# Mutating a nanobody against Naegleria enhancer of rudimentary homolog

The nanobody in this study covered a mixed surface on the Naegleria protein enhancer of rudimentary homolog: a helix near the end of the chain bearing both hydrophobic and charged side chains, a neighbouring loop with exposed backbone, and the edge of another helix. All structures and binding effects described here were computed, and none was measured in an experiment.

Target sequence, possibly a single domain: MSKGHSILLVQFEKSAQSRTYFDYESVSEMADGVCKLFERSLKKINSSKSKVQYSVADLHDWIDRLTDITCLTFKDAAYIPHDRDWIKKTVYNHLKKTVEKANKSNNNNN

Starting nanobody: QVQLVESGGGPVEAGGSLRLSCAASGRINSDYNLAWFRQAPGKEREFLSVLFLGDGTTSIADSVKGRFTMSRDPAKITVYLQMNGLKPEDTAVYYCAATARFAGSGTGSSDLFDDWGQGTQVTVSS

Backbone model:
């Protein structure tokens, strides 16, 4: 198993039948995956819109409304569990990188 | 609504320094990102730096890295742009901008900043 391989365990609803998992090759891909799950829920509410913009507070509130969420990351021959607060911080760091990339890309298109 | 007021611009000789200030007020909190941009005559707005209020971290554009730094007053929502080694090509109107929003996947982020100051003129003479 490669370093940084991540398993995201999610329970969406109070019913145990809503439990599932997602498998990612890195922490960065896991963070992107969490954002995409949230974005999918936003598109379900606003199905006519192609653009999705949101605050970090909106994303964190959505994560807090999940019945359960845990991330396992592979390091040194073991999976290390991470709680909801770690996931919230990790997705925030991911969002910062998207802002930095977009703004620097705009400068380079001169 | 967030209100932004820039100050500290003016004339300066090449090689000199200036510190710009941006005072933020209104409905602003730790979810906001504050940025500096500049616009020279006949050119498009150029991103310079961003400060993330959530954790105090900053990012700065490669074109001014090493000369410009961004910081925050720990007691209030005022951000600074310290500009050293100024050159005539730094002549521009400098803008402070704010947003609480991030762009989702597959969406461009060029229009993220909704709140802008009036700008402050920096003129660097040779």
């Amino acid at each position: 198993m490669s370093k940084g391989h991540s398993i995201l365990l999610v329970q969406f609803e109070k019913s145990a039948q809503s439990r599932t998992y997602f498998d990612y090759e890195s922490v960065s891909e896991m963070a992107d995956g969490v954002c995409k799950l949230f974005e999918r829920s936003l598109k379900k509410i606003n199905s006519s819109k192609s653009k999705v913009q949101y605050s970090v507070a909106d994303l964190h509130d959505w994560i807090d409304r999940l019945t359960d969420i845990t991330c396992l990351t592979f390091k040194d021959a073991a999976y290390i569990p991470h709680d909801r607060d770690w996931i919230k911080k990790t997705v925030y760091n991911h969002l910062k990188k998207t802002v930095e990339k977009a703004n620097k890309s705009n400068n380079n298109n001169n | 609504q967030v209100q932004l007021v820039e100050s500290g611009g003016g004339p300066v000789e090449a090689g000199g320094s200036l510190r710009l200030s941006c005072a933020a007020s209104g409905r602003i909190n730790s979810d906001y990102n504050l940025a500096w941009f500049r616009q020279a005559p006949g050119k498009e707005r150029e991103f310079l730096s961003v400060l993330f209020l959530g954790d105090g971290t900053t990012s700065i554009a490669d074109s001014v890295k090493g000369r410009f730094t961004m910081s925050r007053d720990p007691a209030k929502i005022t951000v600074y742009l310290q500009m050293n080694g100024l050159k005539p090509e730094d002549t521009a109107v400098y803008y402070c901008a704010a947003t609480a929003r991030f762009a989702g996947s597959g969406t461009g982020s060029s229009d993220l900043f909704d709140d802008w100051g009036q700008g402050t003129q920096v003129t660097v003479s040779s």

Numbering is sequential along each chain and follows no antibody scheme. At the start, the nanobody's CDR2 lay against target helix residues Y92, K96, V99 and E100, while CDR3 ran along target loop residues K51 to Y54. Each mutant was made from, and compared with, the best design so far, called the parent sequence.

## 1. D55→N/F113→Y

In CDR2, D55 rested against target Y92 and formed a salt bridge with target K96, while F113 in CDR3 only grazed target N103. The mutant scored far below the parent sequence and could not be placed reliably on the target. Removing the charge that paired with the lysine is a plausible cause, although the tyrosine may have contributed.

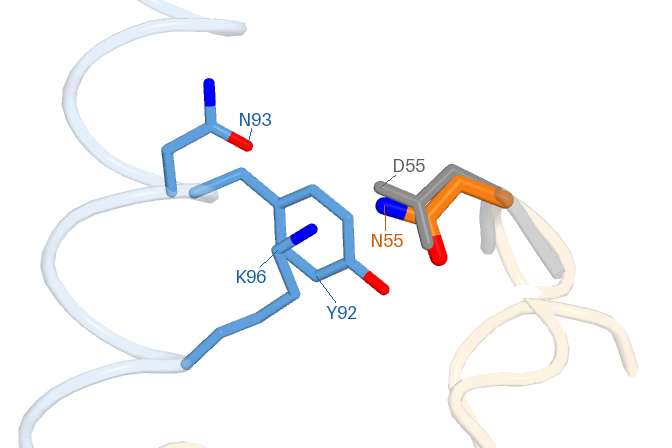
D55→N is overlaid on the earlier pose near target Y92, N93 and K96, with the old side chain gray, the new one orange and target residues blue. The close-ups each come from a single predicted structure, whose polar contacts are dashed; some don't hold up in repeat predictions, and the text doesn't count them.

## 2. G54→Y/G104→S/G108→I

Binder G54 brushed target Y92, binder G104 shared a backbone hydrogen bond with target V52, and binder G108 had no lasting contact. The modelled interface improved, and this mutant became the parent sequence.

The new tyrosine lay against target Y92, and the isoleucine reached target V99. The serine kept the backbone bond, added another hydrogen bond to target V52, and nestled against target E39 and V52. The pose shifted, separating binder S59 from target E100 and binder T107 from target K51. The added contacts presumably outweighed those losses, but no single mutation can be credited.

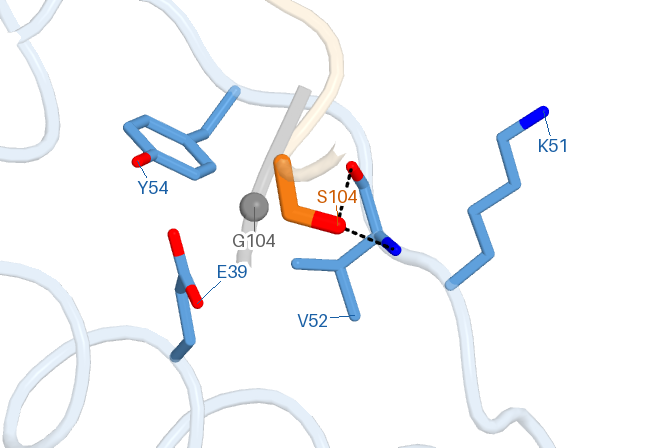
G104→S is shown with target E39, K51, V52 and Y54.

## 3. A100→N/S109→D

In CDR3, A100 skimmed target Y54, S55 and V56, and S109 had no regular partner. The pair came out ahead in the prediction and was carried forward. The asparagine remained just as peripheral and the aspartate made no steady contact, so the contacts do not explain the gain.

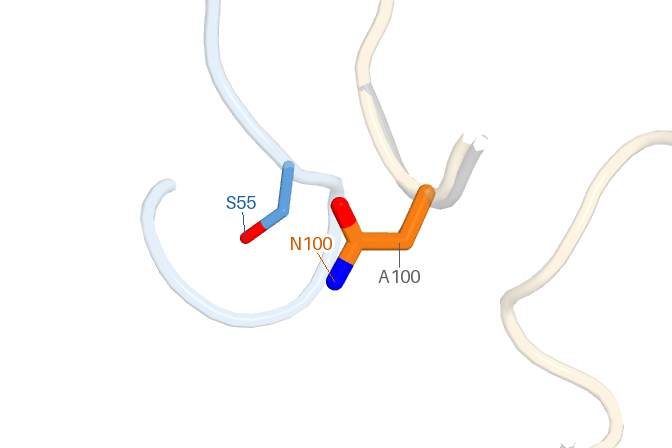
A100→N appears beside target S55.

## 4. F52→L/T57→E/G106→Q

Binder F52 leaned on target K96, binder T57 hydrogen-bonded to that lysine, and binder G106 lightly touched target T98, V99 and A102. The result was a large predicted loss, with no dependable pose. Leucine may have covered the helix less well than the aromatic ring, or glutamine may have needed more room than the glycine's site offered.

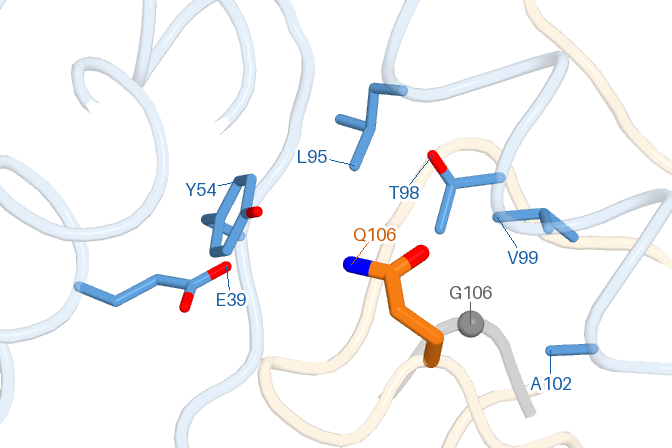
G106→Q is drawn among target E39, Y54, L95, T98, V99 and A102.

## 5. F102→I/D111→N

Binder F102 paired its backbone with target Y54 and set its ring against target Y92, L95 and V99. Binder D111 only grazed target Q53. This mutant was far inferior by the score.

The isoleucine kept the backbone bond but, of the three helix residues, packed only against target L95. The asparagine had no steady contact, and binder S105 gained one with target K51. A smaller, branched side chain probably could not span the hydrophobic patch that the ring had covered.

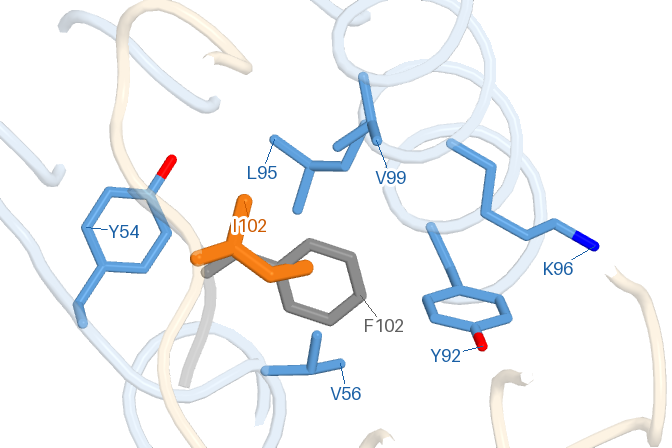
F102→I is shown with target Y54, V56, Y92, L95, K96 and V99.

## 6. V50→I/Y54→G

In CDR2, V50 had no lasting target contact, while the tyrosine introduced in mutant 2 rested on target Y92. The changes brought a predicted gain, and both entered the parent sequence.

The isoleucine made no steady contact either, and the restored glycine merely brushed target Y92, so these contacts leave the gain unexplained. The tyrosine was evidently dispensable in this setting, a reminder that a mutation can ride along in a successful group without being needed.

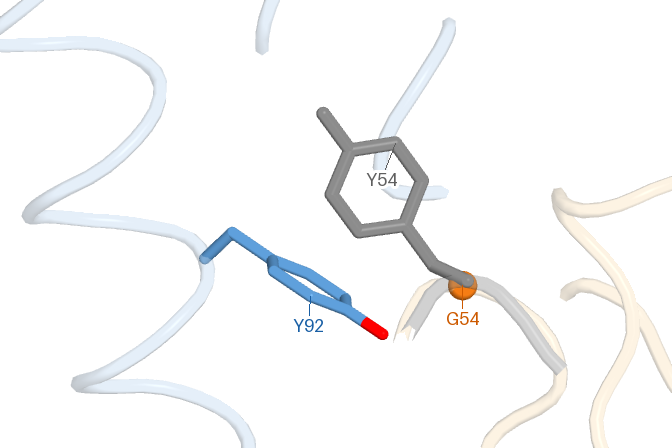
The binder's Y54→G is shown next to target Y92.

## 7. F52→A/S104→D/S105→A

Binder F52 covered target K96 and V99. Binder S104 sat against target E39 and V52, bonding to the valine's backbone, and binder S105 skimmed target T98 and A102. The mutant fell far behind in the prediction, and its placement was uncertain. Alanine removed the ring from the helix, and aspartate would have put a negative charge beside target E39. Either could have been costly.

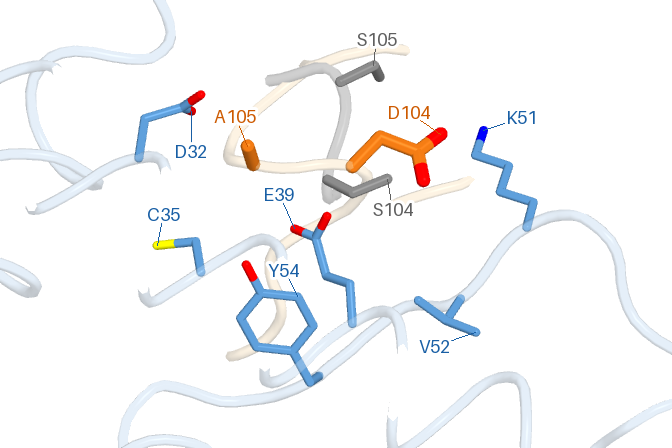
S104→D/S105→A is drawn with target D32, C35, E39, K51, V52 and Y54.

## 8. I108→N/D111→Q

Binder I108 lay against target V99 and N103, with a backbone hydrogen bond to the latter. In this parent sequence, binder D111 formed a salt bridge with target K51. The modelled interface deteriorated.

The asparagine hardly reached the helix, the glutamine had no steady partner, and binder D109 also lost the salt bridge it had by then formed with target K51. Reduced hydrophobic packing and lost charge pairing probably both played a part.

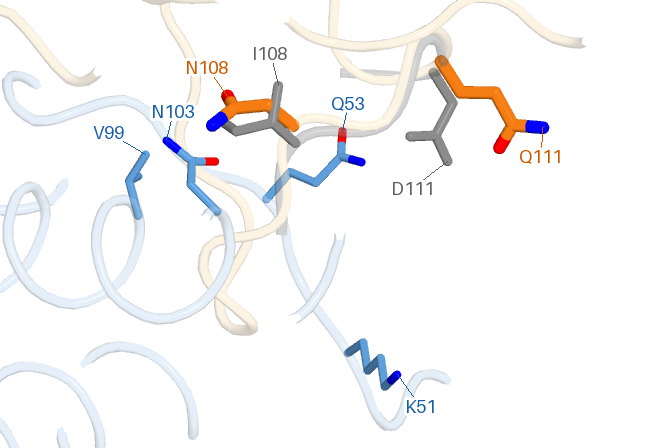
I108→N/D111→Q appears with target K51, Q53, V99 and N103.

## 9. D55→V/L112→G

Binder D55 was paired with target K96, and binder L112 rested on target Q53. The mutant scored far below the parent sequence, and no reliable pose emerged. As in mutant 1, a large loss accompanied removal of the aspartate's charge, though glycine may also have cost packing and loosened CDR3.

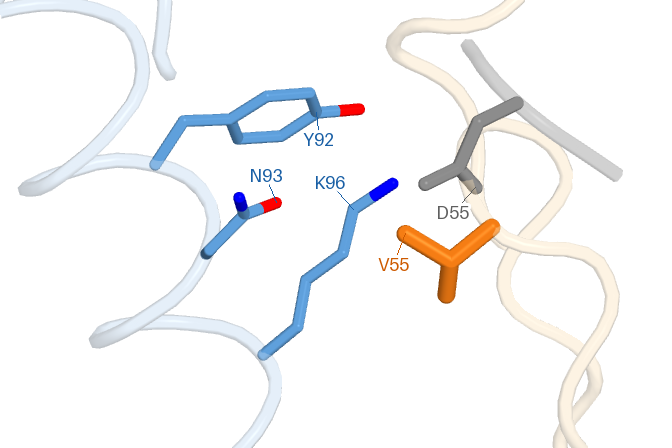
D55→V is shown near target Y92, N93 and K96.

## 10. F102→P/G106→I

Binder F102 linked the backbone of target Y54 to the patch of target Y92, L95 and V99, while binder G106 made a backbone hydrogen bond to target N103. The predicted loss was large, and the model settled on no clear arrangement. Proline has neither an aromatic ring nor a backbone NH, so it may have disrupted both roles of the phenylalanine. Isoleucine may also have crowded the helix.

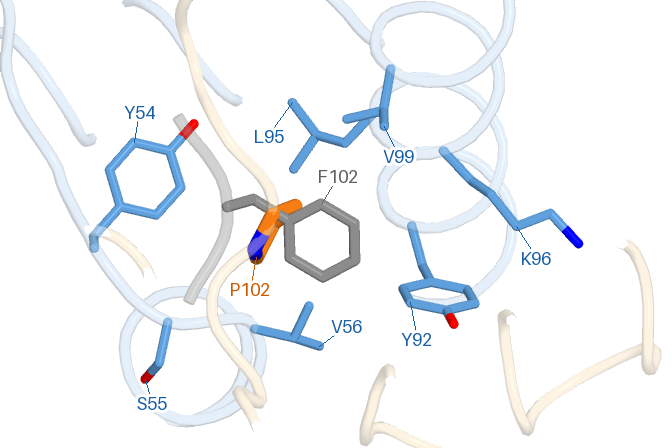
F102→P is drawn with target Y54, S55, V56, Y92, L95, K96 and V99.

## 11. F102→L/S104→M

The ring of binder F102 touched target Y92, L95 and V99, and binder S104 touched target E39 and V52. This mutant came out behind in the prediction.

Both positions kept their backbone bonds to the target loop. The leucine packed against target Y54 instead of the helix, while the methionine reached target C35, F38, E39, L42, V52, Y54 and L95. That broad contact may have partly offset the missing ring, but touching more of the target did not produce a better design.

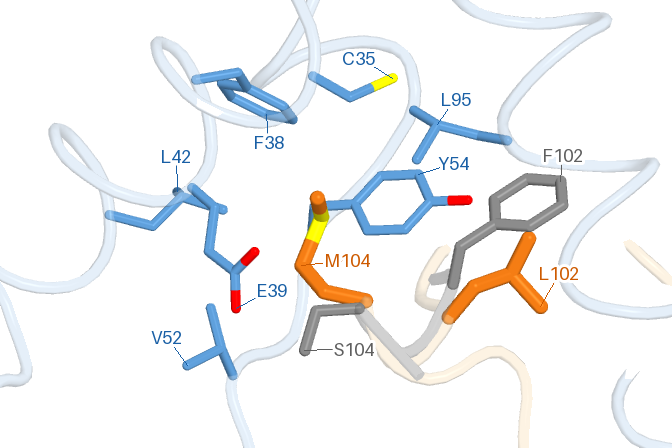
F102→L/S104→M is shown among target C35, F38, E39, L42, V52, Y54 and L95.

## 12. F52→Q/G106→K

Binder F52 lay over target K96 and V99, and binder G106 was hydrogen-bonded to target N103. The modelled interface deteriorated sharply.

The glutamine stayed against target K96 and bonded to its backbone, but no longer covered target V99. The new lysine only grazed target A102, and the bond to target N103 was gone. Elsewhere, binder D31 gained a hydrogen bond to target Y92 and binder R101 met target S55. These additions apparently could not replace what the ring and the glycine had supplied.

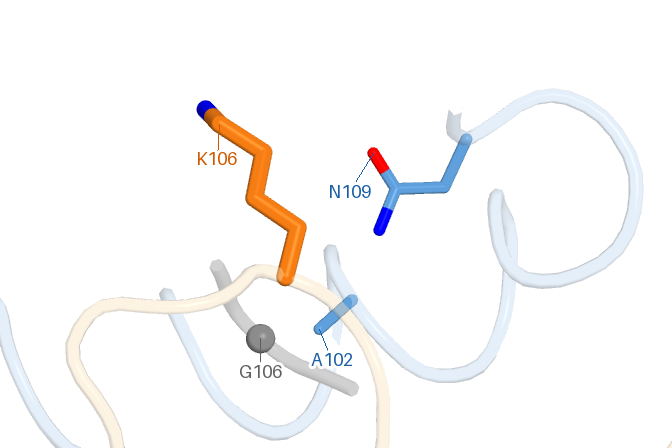
G106→K is shown near target A102 and N109, with the old binder overlaid on the new pose.

## 13. R101→L/I108→E

Binder R101 hydrogen-bonded to target Q53 and lay along target Q53 and Y54, while binder I108 engaged target V99 and N103. By the score, the mutant was far inferior.

Both replacements kept the packing partners but lost the hydrogen bonds, to target Q53 and N103 respectively. Binder F47 gained a backbone bond to target N107, and binder S59 returned to target E100. The missing bonds may have mattered, as may the cost of holding a charged glutamate against a valine.

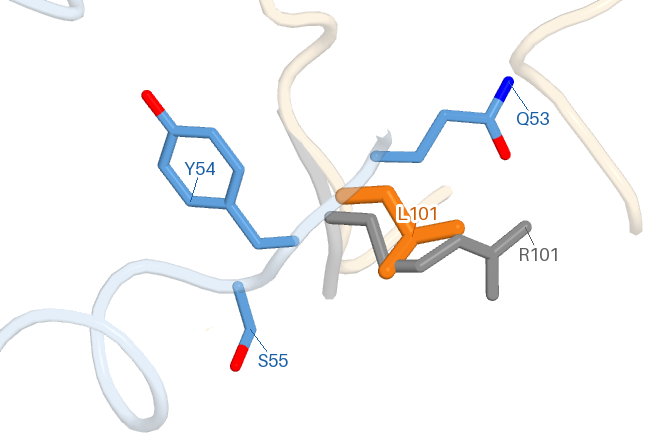
R101→L appears alongside target Q53, Y54 and S55.

## 14. T57→S/S104→F

Binder T57 now only brushed target K96, while binder S104 touched target E39 and paired its backbone with target V52. The mutant came out far behind in the prediction.

The new serine remained marginal. The phenylalanine contacted target F38, E39, L42, V52 and Y54, and binder F102 gained packing with target Y54, but the backbone bond to target V52 disappeared. The rigid ring may have pried apart a pairing that flexible methionine had left intact.

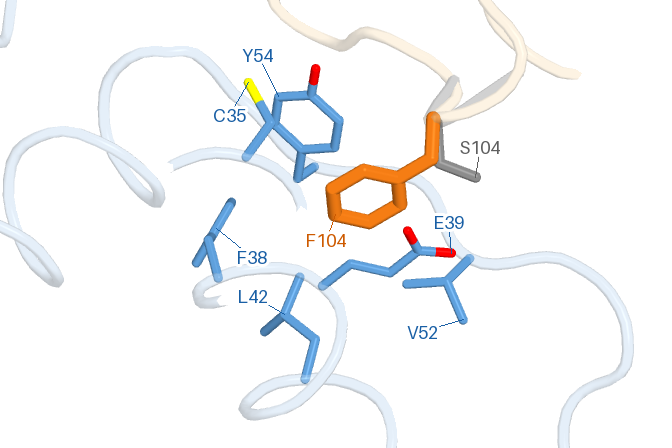
S104→F is drawn among target C35, F38, E39, L42, V52 and Y54.

## 15. S104→N/G106→S/T107→A

Binder S104 sat against target E39 and V52, binder G106 bonded to target N103, and binder T107 skimmed target K51, A102 and N103. A large predicted loss followed.

The asparagine held target V52 through hydrogen bonds and packing but left target E39. The new serine lacked the bond to target N103, and the alanine only grazed target A102 and N106. Every mutant replacing binder G106 had fared badly, suggesting that this turn needed glycine's small size or flexibility, although that position was never changed alone.

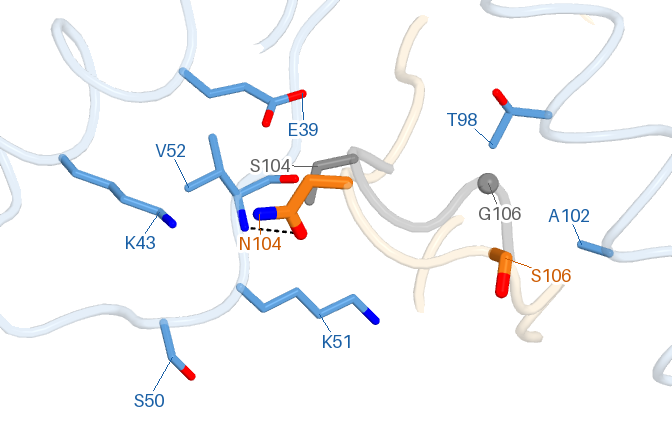
S104→N/G106→S is shown with target E39, K43, S50, K51, V52, T98 and A102.

## 16. T57→D/R101→L/I108→N

Binder T57 lightly touched target K96, binder R101 engaged target Q53 and Y54, and binder I108 covered target V99 and N103. The mutant scored below the parent sequence.

The aspartate formed a salt bridge with target K96, binder D55 packed against that lysine, and binder D62 reached target N107. However, the leucine lay on target Y54 and S55 without bonding to target Q53, and the asparagine scarcely met the helix, as in mutant 8. The CDR3 losses probably outweighed the new charge pair.

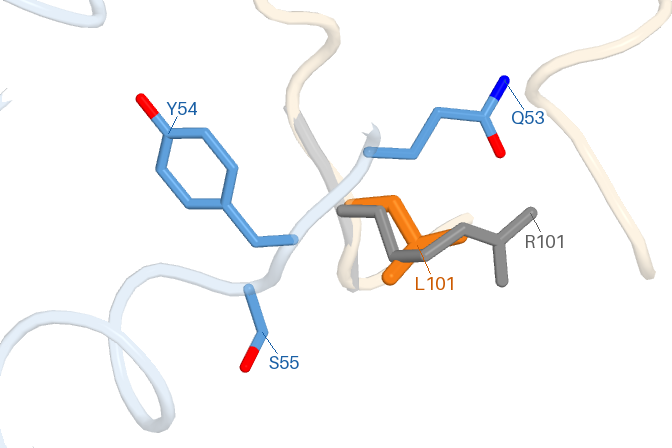
R101→L is drawn beside target Q53, Y54 and S55.

## 17. T58→V/D109→E

Binder T58 grazed target E100, and binder D109 formed a salt bridge with target K51. The prediction was about level, and the parent sequence was retained. The valine had no steady contact, and the glutamate only brushed target K51. That salt bridge seemed to matter little, perhaps because the negative charge was preserved and binder D111 could still pair with the lysine.

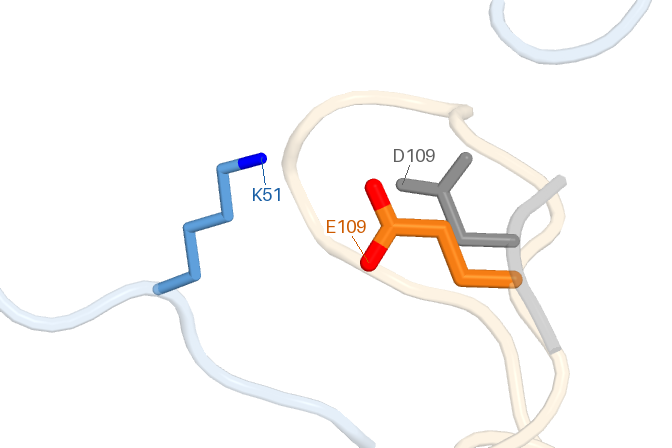
D109→E is shown beside target K51.

## The resulting design

Mutant 6 was the best overall and scored far above the starting nanobody, from which it differed by V50→I/A100→N/G104→S/G108→I/S109→D. Its interface was predicted with confidence.

Final nanobody: QVQLVESGGGPVEAGGSLRLSCAASGRINSDYNLAWFRQAPGKEREFLSILFLGDGTTSIADSVKGRFTMSRDPAKITVYLQMNGLKPEDTAVYYCAATNRFASSGTIDSDLFDDWGQGTQVTVSS

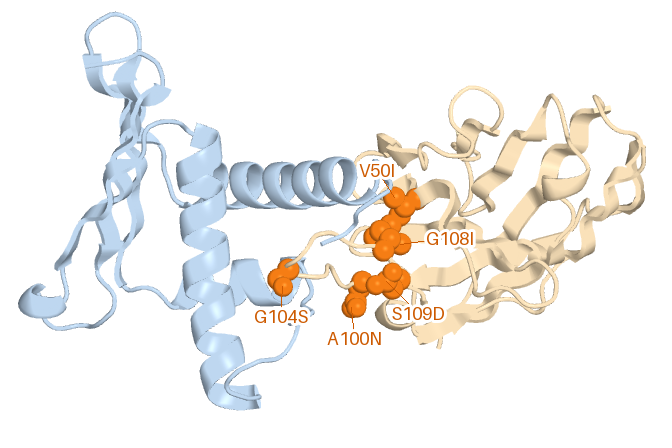
The whole final complex is shown with the target pale blue, the binder pale orange and side chains that differ from the start as orange spheres.

## What this target wants from a binder

The predictions favored a CDR3 that paired its backbone with the target loop while laying hydrophobic side chains on the helix. Binder F102 did both, bonding to target Y54 and covering target Y92, L95 and V99. A small serine at binder position 104 preserved the pairing with target V52, and glycine at 106 allowed a bond to target N103. The binder's aromatic F52 and aliphatic I108 completed the cover over target V99.

Around this core, the favored design offered acids to the target's lysines: binder D55 to target K96, and binder D109 and D111 to target K51, with glutamate tolerated at 109. Binder R101 supplied a hydrogen bond, and binder L112 packing, to target Q53.

Because mutations always came in groups, the lessons for single positions are inferences. The predictions argued against removing the binder's rings at 52 and 102, neutralizing 55, replacing the arginine at 101 or the glycine at 106, making 108 polar, or putting an acid or a bulky ring at 104. They favored keeping the backbone pairing and hydrophobic cover intact over trading either for contacts elsewhere.